Target, the transcriptional regulator MraZ from Clostridia (possibly one domain of it): MARYTHTVDNKGRVIVPAKLREQLDGVLIVTQGIDKGFLAAYTPEEFEVIKDQILNHSSTGYEIRKLKREVLGSSTVCEFDGQGRISVPAFLWKHISVDPGEEVCFIHVFDKIEICAQSFYDKLQEEETPLSEMDLSRYEIRGL

Starting minibinder: SRDERQFRELERLAREIAEEARKNGLDPDEFARAMSRARNAEEAAEAVRKFHRQFRHQLKDRKLRRLMQRALVVEHDVDLEAFRRRNQ

Modelled complex:
Amino acid sequence: MARYTHTVDNKGRVIVPAKLREQLDGVLIVTQGIDKGFLAAYTPEEFEVIKDQILNHSSTGYEIRKLKREVLGSSTVCEFDGQGRISVPAFLWKHISVDPGEEVCFIHVFDKIEICAQSFYDKLQEEETPLSEMDLSRYEIRGL
Amino acid sequence: SRDERQFRELERLAREIAEEARKNGLDPDEFARAMSRARNAEEAAEAVRKFHRQFRHQLKDRKLRRLMQRALVVEHDVDLEAFRRRNQ
């Protein structure tokens, strides 16, 4: 099960799901996600790879400057406390419209953790086209 | 100053990282030379970044991984501070 729900407390803290903590070394770097409504969380090792690519990118165009400002510039080191919580700054919670007392969803997708409001996730699931309504045969993926 | 604290922390971690790297069959000499020449936190952070880029797939030892993670956390704060200075 790669999806977990926890409540943000009055100080902007949230428990990192125990199953995710087993794979982590007590720290996450949290920043704005690429997709609207999401924060993204990475280990320092994973974020370094992303940071290195952005900082050393040959392009100086608008999109790279925007990545620097938003992904790198808004990133925050969040260490786990004794209860396994991270303290996420208010501006990041505000970015995804989460207030204290609200539930958030942790979604582990391969090499990153996404965080969004639980209500946002539920609405997203209701509005997206389910796989059963898509024609996926053209991708030739066996076992579906 | 904050720069001085970050620089000293990176120097301390670098010595431990180099020692553990040698114990684990990795060659830290380029990293150690870069750290010995570093004059501030930004130069030290660049040395850490290069070492990580070189060896990230070979960090199997738990102690070495923990040391590296601590260094990358300090490096991140250094990088972010440098970024903020350039955008003021």
């Amino acid at each position: 099960m790669a999806r977990y729900t926890h409540t943000v407390d009055n100080k902007g803290r949230v428990i990192v799901p125990a199953k995710l903590r087993e794979q982590l070394d007590g720290v996450l770097i949290v920043t704005q996600g690429i997709d609207k409504g999401f924060l993204a969380a990475y280990t320092p090792e994973e974020f370094e790879v992303i940071k290195d690519q952005i900082l050393n990118h040959s392009s100086t165009g608008y999109e790279i400057r925007k990545l620097k400002r938003e992904v790198l510039g808004s990133s925050t080191v969040c260490e786990f406390d004794g209860q396994g919580r991270i303290s996420v700054p208010a501006f990041l919670w505000k970015h995804i419209s989460v207030d204290p007392g609200e539930e958030v969803c942790f979604i582990h997708v391969f090499d990153k953790i996404e965080i969004c409001a639980q209500s946002f996730y539920d609405k997203l699931q209701e509005e997206e086209t389910p796989l059963s309504e898509m024609d996926l045969s053209r991708y030739e993926i066996r076992g579906l | 100053s904050r720069d001085e604290r970050q620089f000293r922390e990176l120097e301390r971690l670098a010595r431990e990282i180099a020692e553990e790297a040698r114990k684990n069959g990795l060659d830290p000499d380029e990293f150690a030379r870069a750290m010995s020449r570093a004059r501030n936190a930004e130069e030290a952070a660049e040395a850490v970044r290069k070492f990580h880029r070189q060896f990230r797939h070979q960090l199997k030892d738990r102690k070495l991984r923990r040391l590296m993670q601590r260094a990358l956390v300090v490096e991140h704060d250094v990088d972010l501070e440098a970024f903020r200075r350039r955008n003021q």

The site centered on a target helix carrying Pro44, the acidic Glu45, Glu48 and Asp52, and the basic Lys51. Beside it lay a nonpolar patch of Val27, Ile29, Phe47 and Val77, with Asp25 on one flank and Leu55, Lys68 and Leu72 on the other. The binder covered it mainly with its fourth helix, helped by the third. All structures and outcomes here were computed from predicted complexes, and none was measured. Each step was made on the best design so far, called the reference.

The first step, His52→Phe with Arg65→Lys, strengthened the modelled interaction. His52 had rested on the target's Glu48, and the phenyl ring also reached Glu45, plausibly covering the nonpolar stems of these glutamates better. Position 65 only grazed Glu45 either way, and the binder's Glu75 lost its salt bridge to target Lys51. Neither replacement was tested alone, and the pair entered the reference.

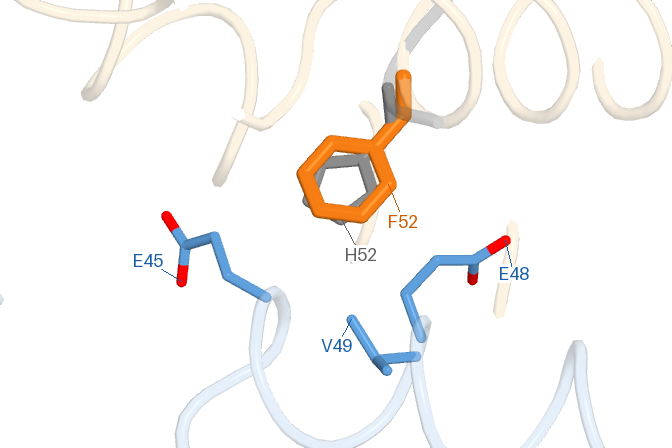
His52→Phe beside target Glu45, Glu48 and Val49, with the old side chain gray, the new one orange and target residues blue. Each close-up shows one of several predicted models, with close polar atoms joined by dashes; a bond that most other predictions lack is treated as absent in the text.

With Arg53→Ser, Arg62→Phe and Gln69→Tyr, predicted binding was far weaker. Arg53 had paired with the target's Asp52, Gln69 had fitted against its Val27, Pro44 and Glu45, and Arg62 had no regular partner. The model could not place the variant reliably, so a lost charge pair and crowding by tyrosine remained only guesses.

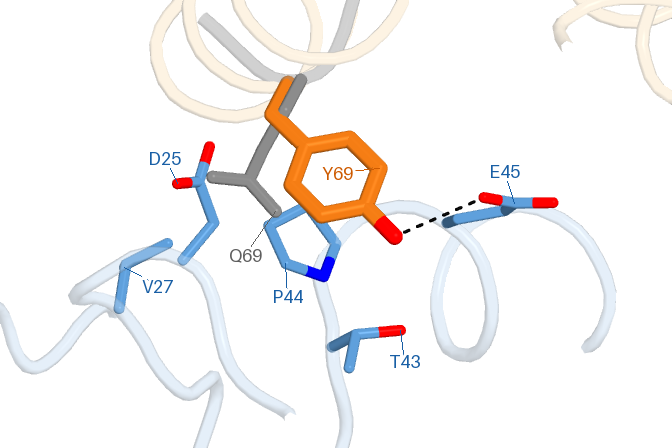
Gln69→Tyr near target Asp25, Val27, Pro44 and Glu45.

Val73→Pro, Leu80→Val and Phe83→Val made the design much less likely to bind, by the model, which again found no dependable placement. Val73 had sat on the target's Val27, Pro44 and Val77, while Leu80 and Phe83 had covered the area around its Gly73. Proline probably disrupted the main binding helix, and the shorter valines may have compounded that.

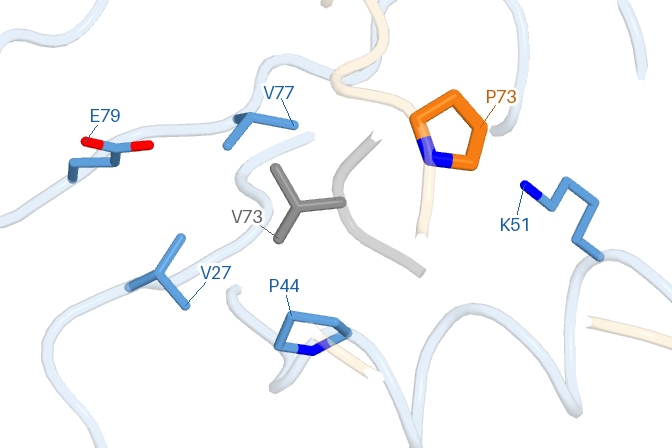
Val73→Pro, overlaid on the earlier design's pose, with target Val27, Pro44 and Val77.

The combination of Gln69→Asn, Leu72→Arg and Glu75→Thr was computed to be strongly unfavorable. The shorter Asn69 kept the target's Pro44 but no longer reached Val27 or Glu45, and Thr75 only brushed its Lys51. Arg72 lay on target Pro44, Glu45 and Glu48 as leucine had, but formed no salt bridge, so its charge may have been sheltered from water without compensation. The binder's Val73 also came off Pro44.

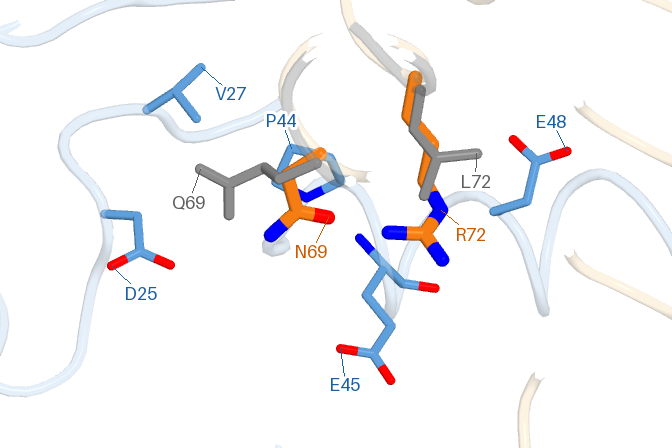
Gln69→Asn and Leu72→Arg with target Val27, Pro44, Glu45 and Glu48.

Arg62→Gln, Lys65→His and Phe83→His gave weaker predicted binding. His65 gained hydrogen bonds to the target's Asp25 and Glu45, and position 62 remained unengaged. His83, however, gave up the phenylalanine's packing on target Lys68, Arg69 and Gly73. That loss may have outweighed the new hydrogen bonds, which tend to be worth little where water competes for them.

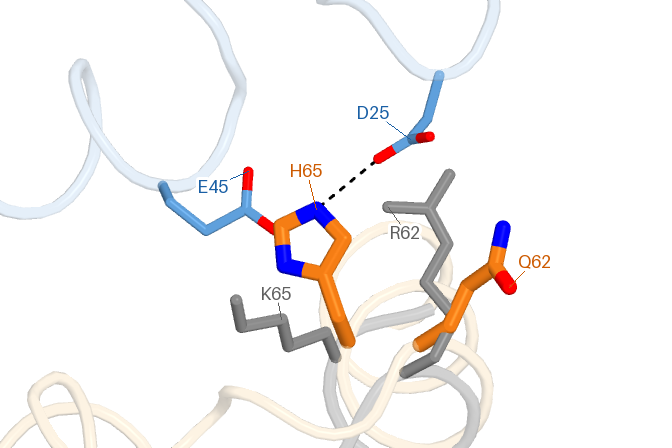
Lys65→His and Arg62→Gln near target Asp25 and Glu45.

The variant with Arg49→Thr and Phe52→Tyr was expected to be a weaker binder. Threonine removed a positive charge from near the target's Lys51, but made only glancing contact with its Glu48 and Asp52. Tyr52 covered target Glu45 and Glu48 just as phenylalanine had. The contacts offered no clear cause, though arginine may have suited the generally acidic surroundings.

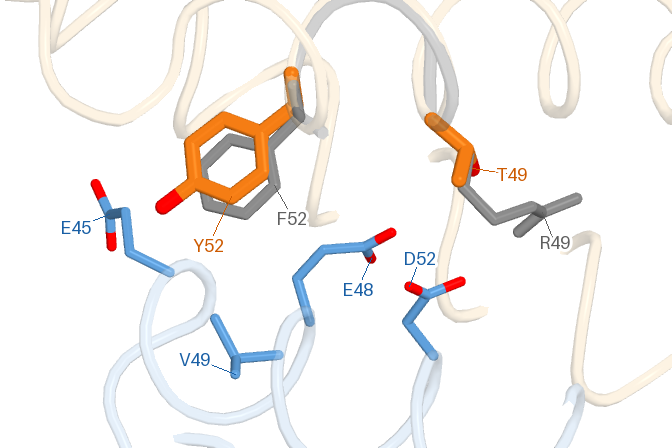
Phe52→Tyr and Arg49→Thr facing target Glu45, Glu48, Val49 and Asp52.

The modelled interaction became much weaker with Arg49→Val, Phe52→Leu and Leu80→Val. The binder's Val49 leaned on target Glu48, and Leu52 kept the ring's partners, Glu45 and Glu48. Val80 lost the packing on target Gly73, and the binder's Gln69 slipped off Glu45. Every replacement shrank a side chain, so a looser fit was a plausible cause.

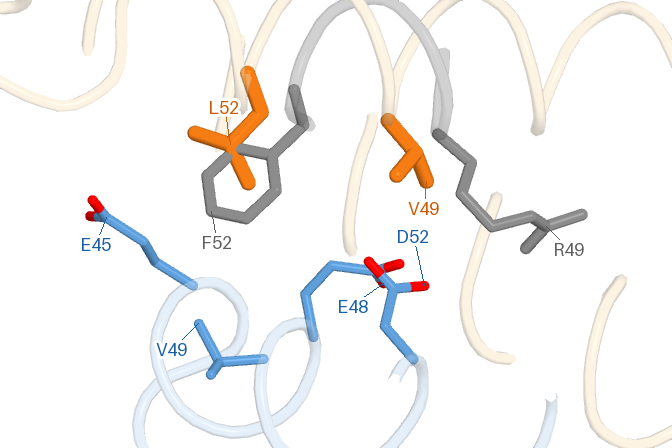
Phe52→Leu and Arg49→Val against target Glu45, Glu48, Val49 and Asp52.

Lys65→Arg, Leu72→Phe and Arg84→Asp also weakened predicted binding greatly. Arg65 gained a salt bridge to the target's Glu45, while Asp84 lost a faint touch on its Gly73. Phe72 met the same target residues as leucine, but the binder's Gln69 left Glu45 and its Val73 left Pro44. Val73 had done the same in the Arg72 variant, suggesting that a larger residue at 72 might prop its neighbors away.

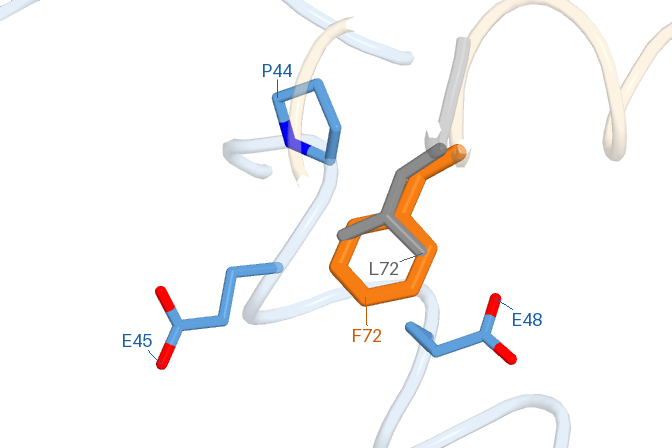
Leu72→Phe over target Pro44, Glu45 and Glu48.

Together, Arg56→Lys, Arg62→Ile and Leu80→Phe were computed to be highly unfavorable. Arg56, in a binder loop, had lain against the target's Val49, which lysine scarcely reached. Ile62 found no partner, and Phe80 sat on target Gly73 as leucine had. These modest changes did not explain so large a drop.

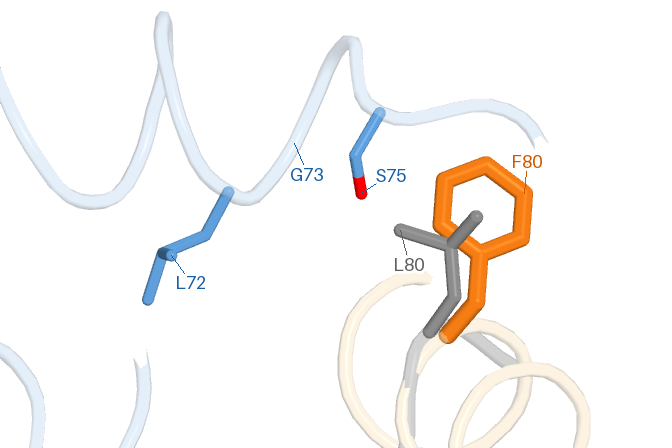
Leu80→Phe beside target Leu72, Gly73 and Ser75.

Arg62→Tyr alone made the design less likely to bind, by the model. The arginine had made no lasting contact, and tyrosine merely skimmed the target's Asp25, so direct contacts did not account for the result. Arg62 may have supplied longer-range attraction to the acidic site or supported the binder's own helix.

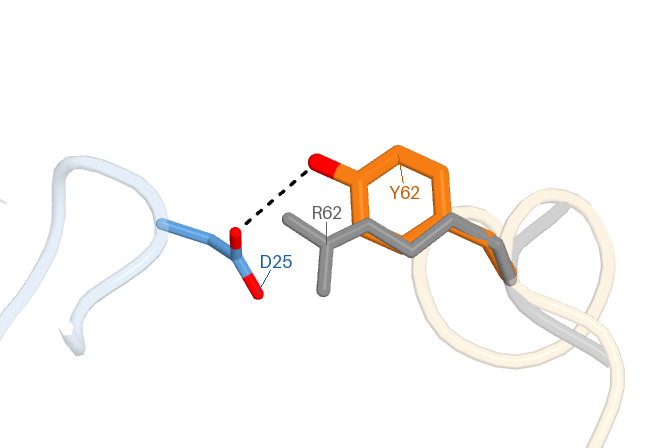
Arg62→Tyr near target Asp25.

Next came Glu75→Lys, and predicted binding was stronger. Glu75 had held a negative charge close to the target's Glu48, whereas lysine lay along that glutamate and formed a salt bridge with it. The binder's Arg49 also paired with target Asp52. Lys75 was now near the target's positive Lys51, but turning repulsion from Glu48 into attraction apparently mattered more. This design became the reference.

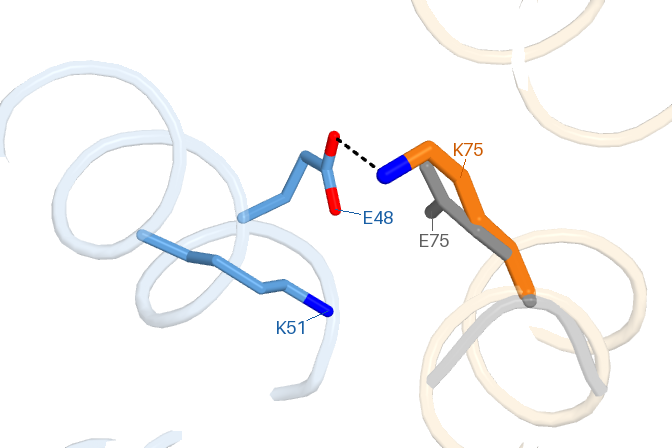
Glu75→Lys with target Glu48 and Lys51.

Phe52→Lys with Arg56→Leu weakened the modelled interaction sharply. In the reference, Phe52 had covered the target's Glu45, Glu48 and Val49, and Arg56 had also rested on that valine. No trustworthy complex emerged for the variant. Lysine might look suited to nearby glutamates, but it probably could not replace a broad, flat ring, and the loop replacement may have contributed too.

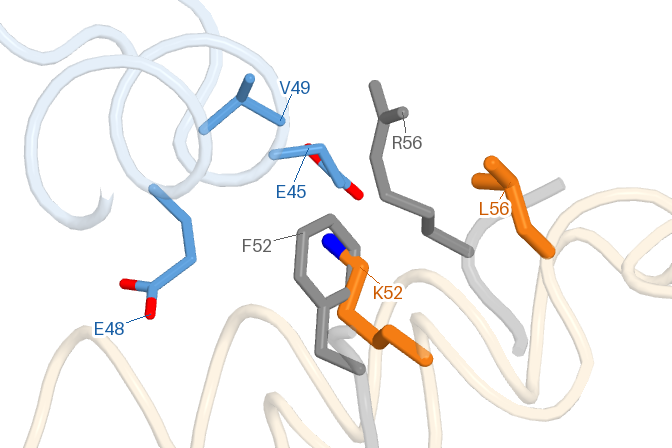
Phe52→Lys and Arg56→Leu, overlaid on the earlier design's pose, with target Glu45, Glu48 and Val49.

Gln69→Arg and Lys75→Glu yielded a design expected to bind more weakly. Arg69 kept the glutamine's contacts, reached the target's Asp25 and formed a salt bridge with its Glu45. Glu75 paired with target Lys51, but again put a negative charge beside Glu48. Given the earlier single replacement at 75, this reversal was the likelier cause.

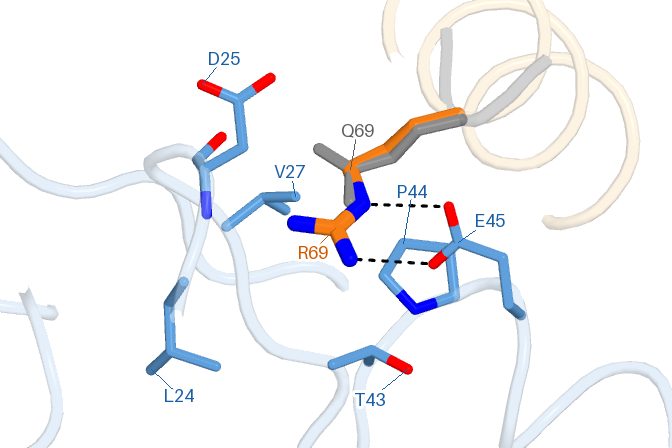
Gln69→Arg among target Asp25, Val27, Pro44 and Glu45.

Predicted binding also fell with Leu80→Phe and Phe83→Ile. Phe80 settled on the target's Gly73, which leucine had only brushed in this reference. Ile83 lost the ring's contact with target Lys68 and hardly reached target Leu72, while the binder's His76 lost its hydrogen bond to Lys51. Moving the bulk one turn along the helix seemed to cost more than it returned.

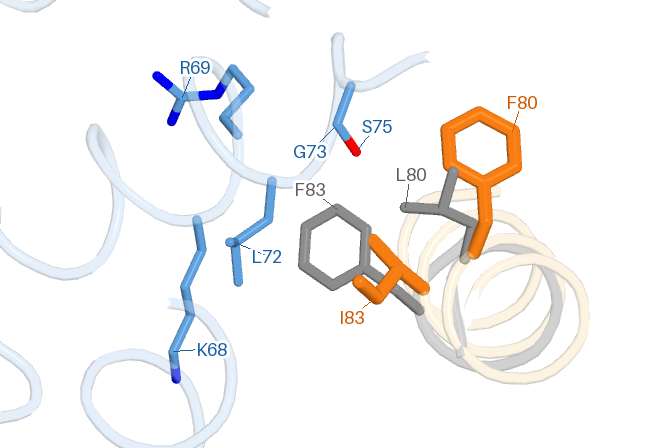
Leu80→Phe and Phe83→Ile near target Lys68, Leu72 and Gly73.

Arg49→Met, Phe52→Gly and Arg53→Gly left the design far less likely to bind, by the model. Methionine could not keep the salt bridge to the target's Asp52, and neither glycine engaged the target, leaving the ring's place on Glu45, Glu48 and Val49 empty. The binder's Arg56 and Val73 lost packing as well. Adjacent glycines may also have loosened the third helix.

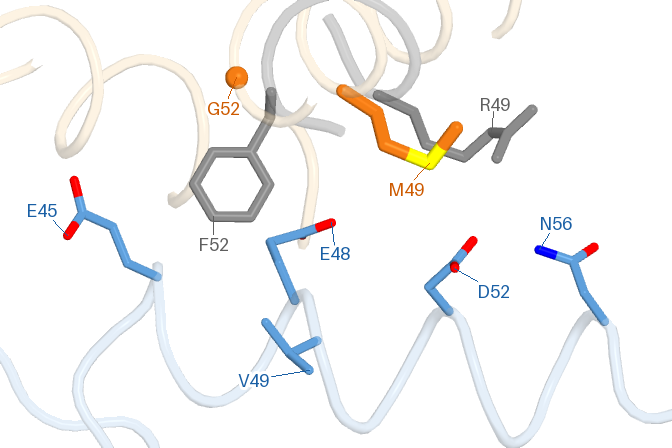
Phe52→Gly and Arg49→Met opposite target Glu45, Glu48, Val49 and Asp52.

With Gln69→Val, Asp77→Gly and Phe83→Met, the modelled interaction grew stronger. The binder's Val69 traded target Val27, Pro44 and Glu45 for Asp25, and Gly77 removed an acid that had only skirted target Val77. Met83 shifted from the target's Lys68 to its Leu55 and Leu72, a nonpolar surface suited to a long, flexible side chain. The binder's Lys65 took over from Arg66 in pairing with target Asp25, and its Arg70 paired with target Glu79. No replacement could be credited alone, and all were carried into the reference.

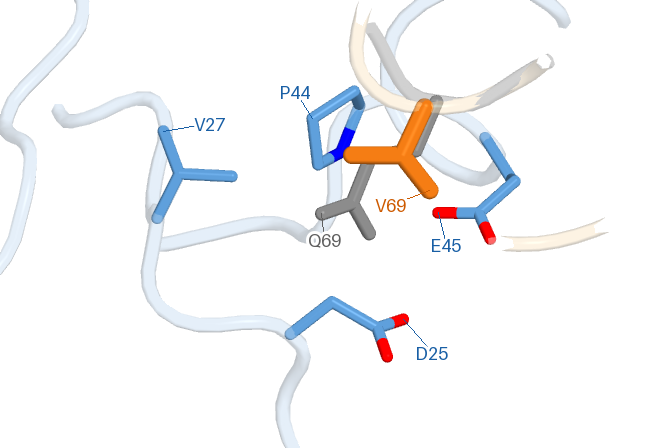
Gln69→Val with target Asp25, Val27, Pro44 and Glu45.

Arg70→Lys with Lys75→Ala was computed to be unfavorable. Lys70 kept the charge but lost the salt bridge to the target's Glu79, perhaps for lack of reach. Ala75 gave up both packing and charge pairing with target Glu48, and although the binder's Arg53 picked up that glutamate, this apparently did not compensate. The binder's His76 and Asp79 also lost packing, on target Val77 and Lys51 respectively.

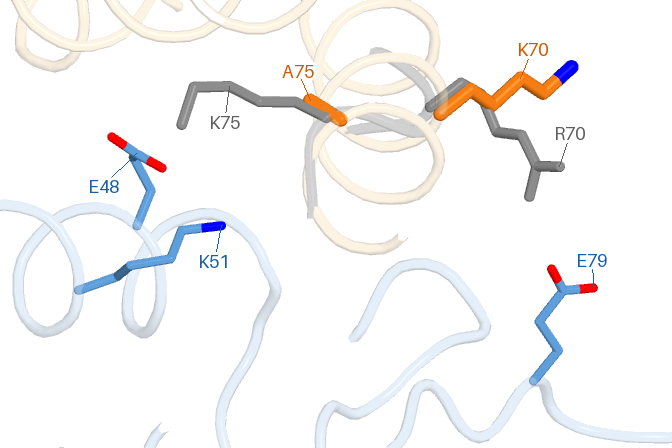
Lys75→Ala and Arg70→Lys with target Glu48, Lys51 and Glu79.

Asp79→Pro by itself made predicted binding much weaker. Asp79 had lain against the target's Lys51 and formed a salt bridge with it, despite the nearby Glu48. Proline made no stable contact and the binder shifted, its Val73 leaving target Val27 and its Lys75 no longer lying along Glu48. The lost charge pair and a distorted helix could both have contributed.

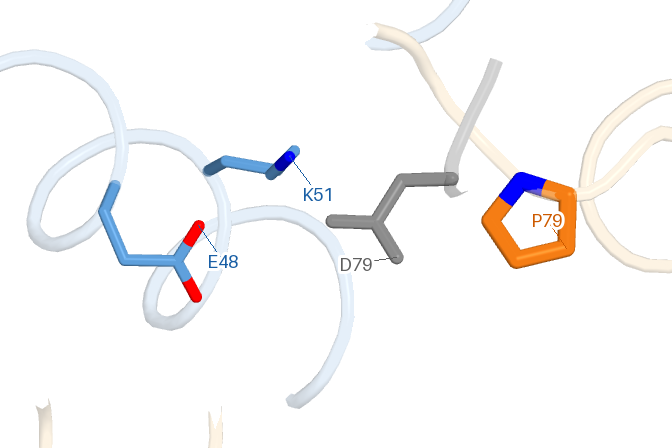
Asp79→Pro near target Glu48 and Lys51.

The best design overall carried His52→Phe, Arg65→Lys, Gln69→Val, Glu75→Lys, Asp77→Gly and Phe83→Met. It had a confidently modelled interface and was expected to be a far stronger binder than the start.

Final sequence: SRDERQFRELERLAREIAEEARKNGLDPDEFARAMSRARNAEEAAEAVRKFFRQFRHQLKDRKLKRLMVRALVVKHGVDLEAMRRRNQ

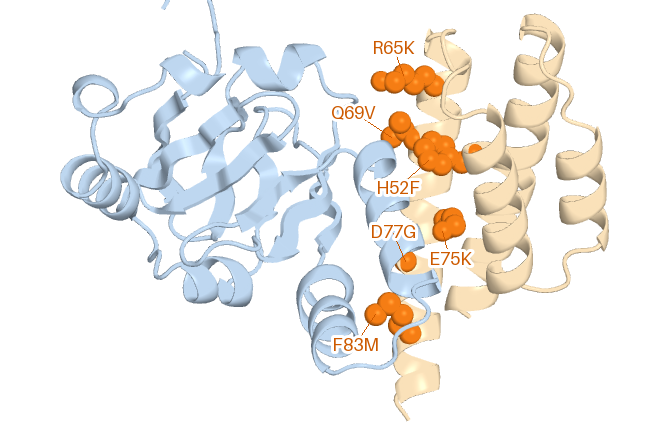
The final complex, with the target pale blue, the binder pale orange and side chains that differ from the start as orange spheres.

For this target, the predictions favored an unbroken helix with Leu72 and Val73 around target Pro44, and His76 on target Ile29, Phe47 and Val77 with hydrogen bonds to Lys51 and Ser75. His76 was never varied, so its role rested on contacts alone. The best design extended this packing with a phenyl ring at 52 over target Glu45 and Glu48, Arg56 on target Val49, a compact Val69 by target Asp25, and a flexible nonpolar Met83 on the target's leucines.

Around that core, the predictions favored matched charges, most clearly Lys75 facing target Glu48. The binder's Arg49 paired with target Asp52, Lys65 with Asp25 and Glu45, Arg70 with Glu79, and Asp79 with Lys51, while Arg62 did better than tyrosine despite having no steady partner. The model argued against an acid at 75 and proline in the binding helix. Less firmly, since these came in combinations, it disfavored larger residues at 72, replacing Leu80, and stripping bulk or positive charge from the third helix.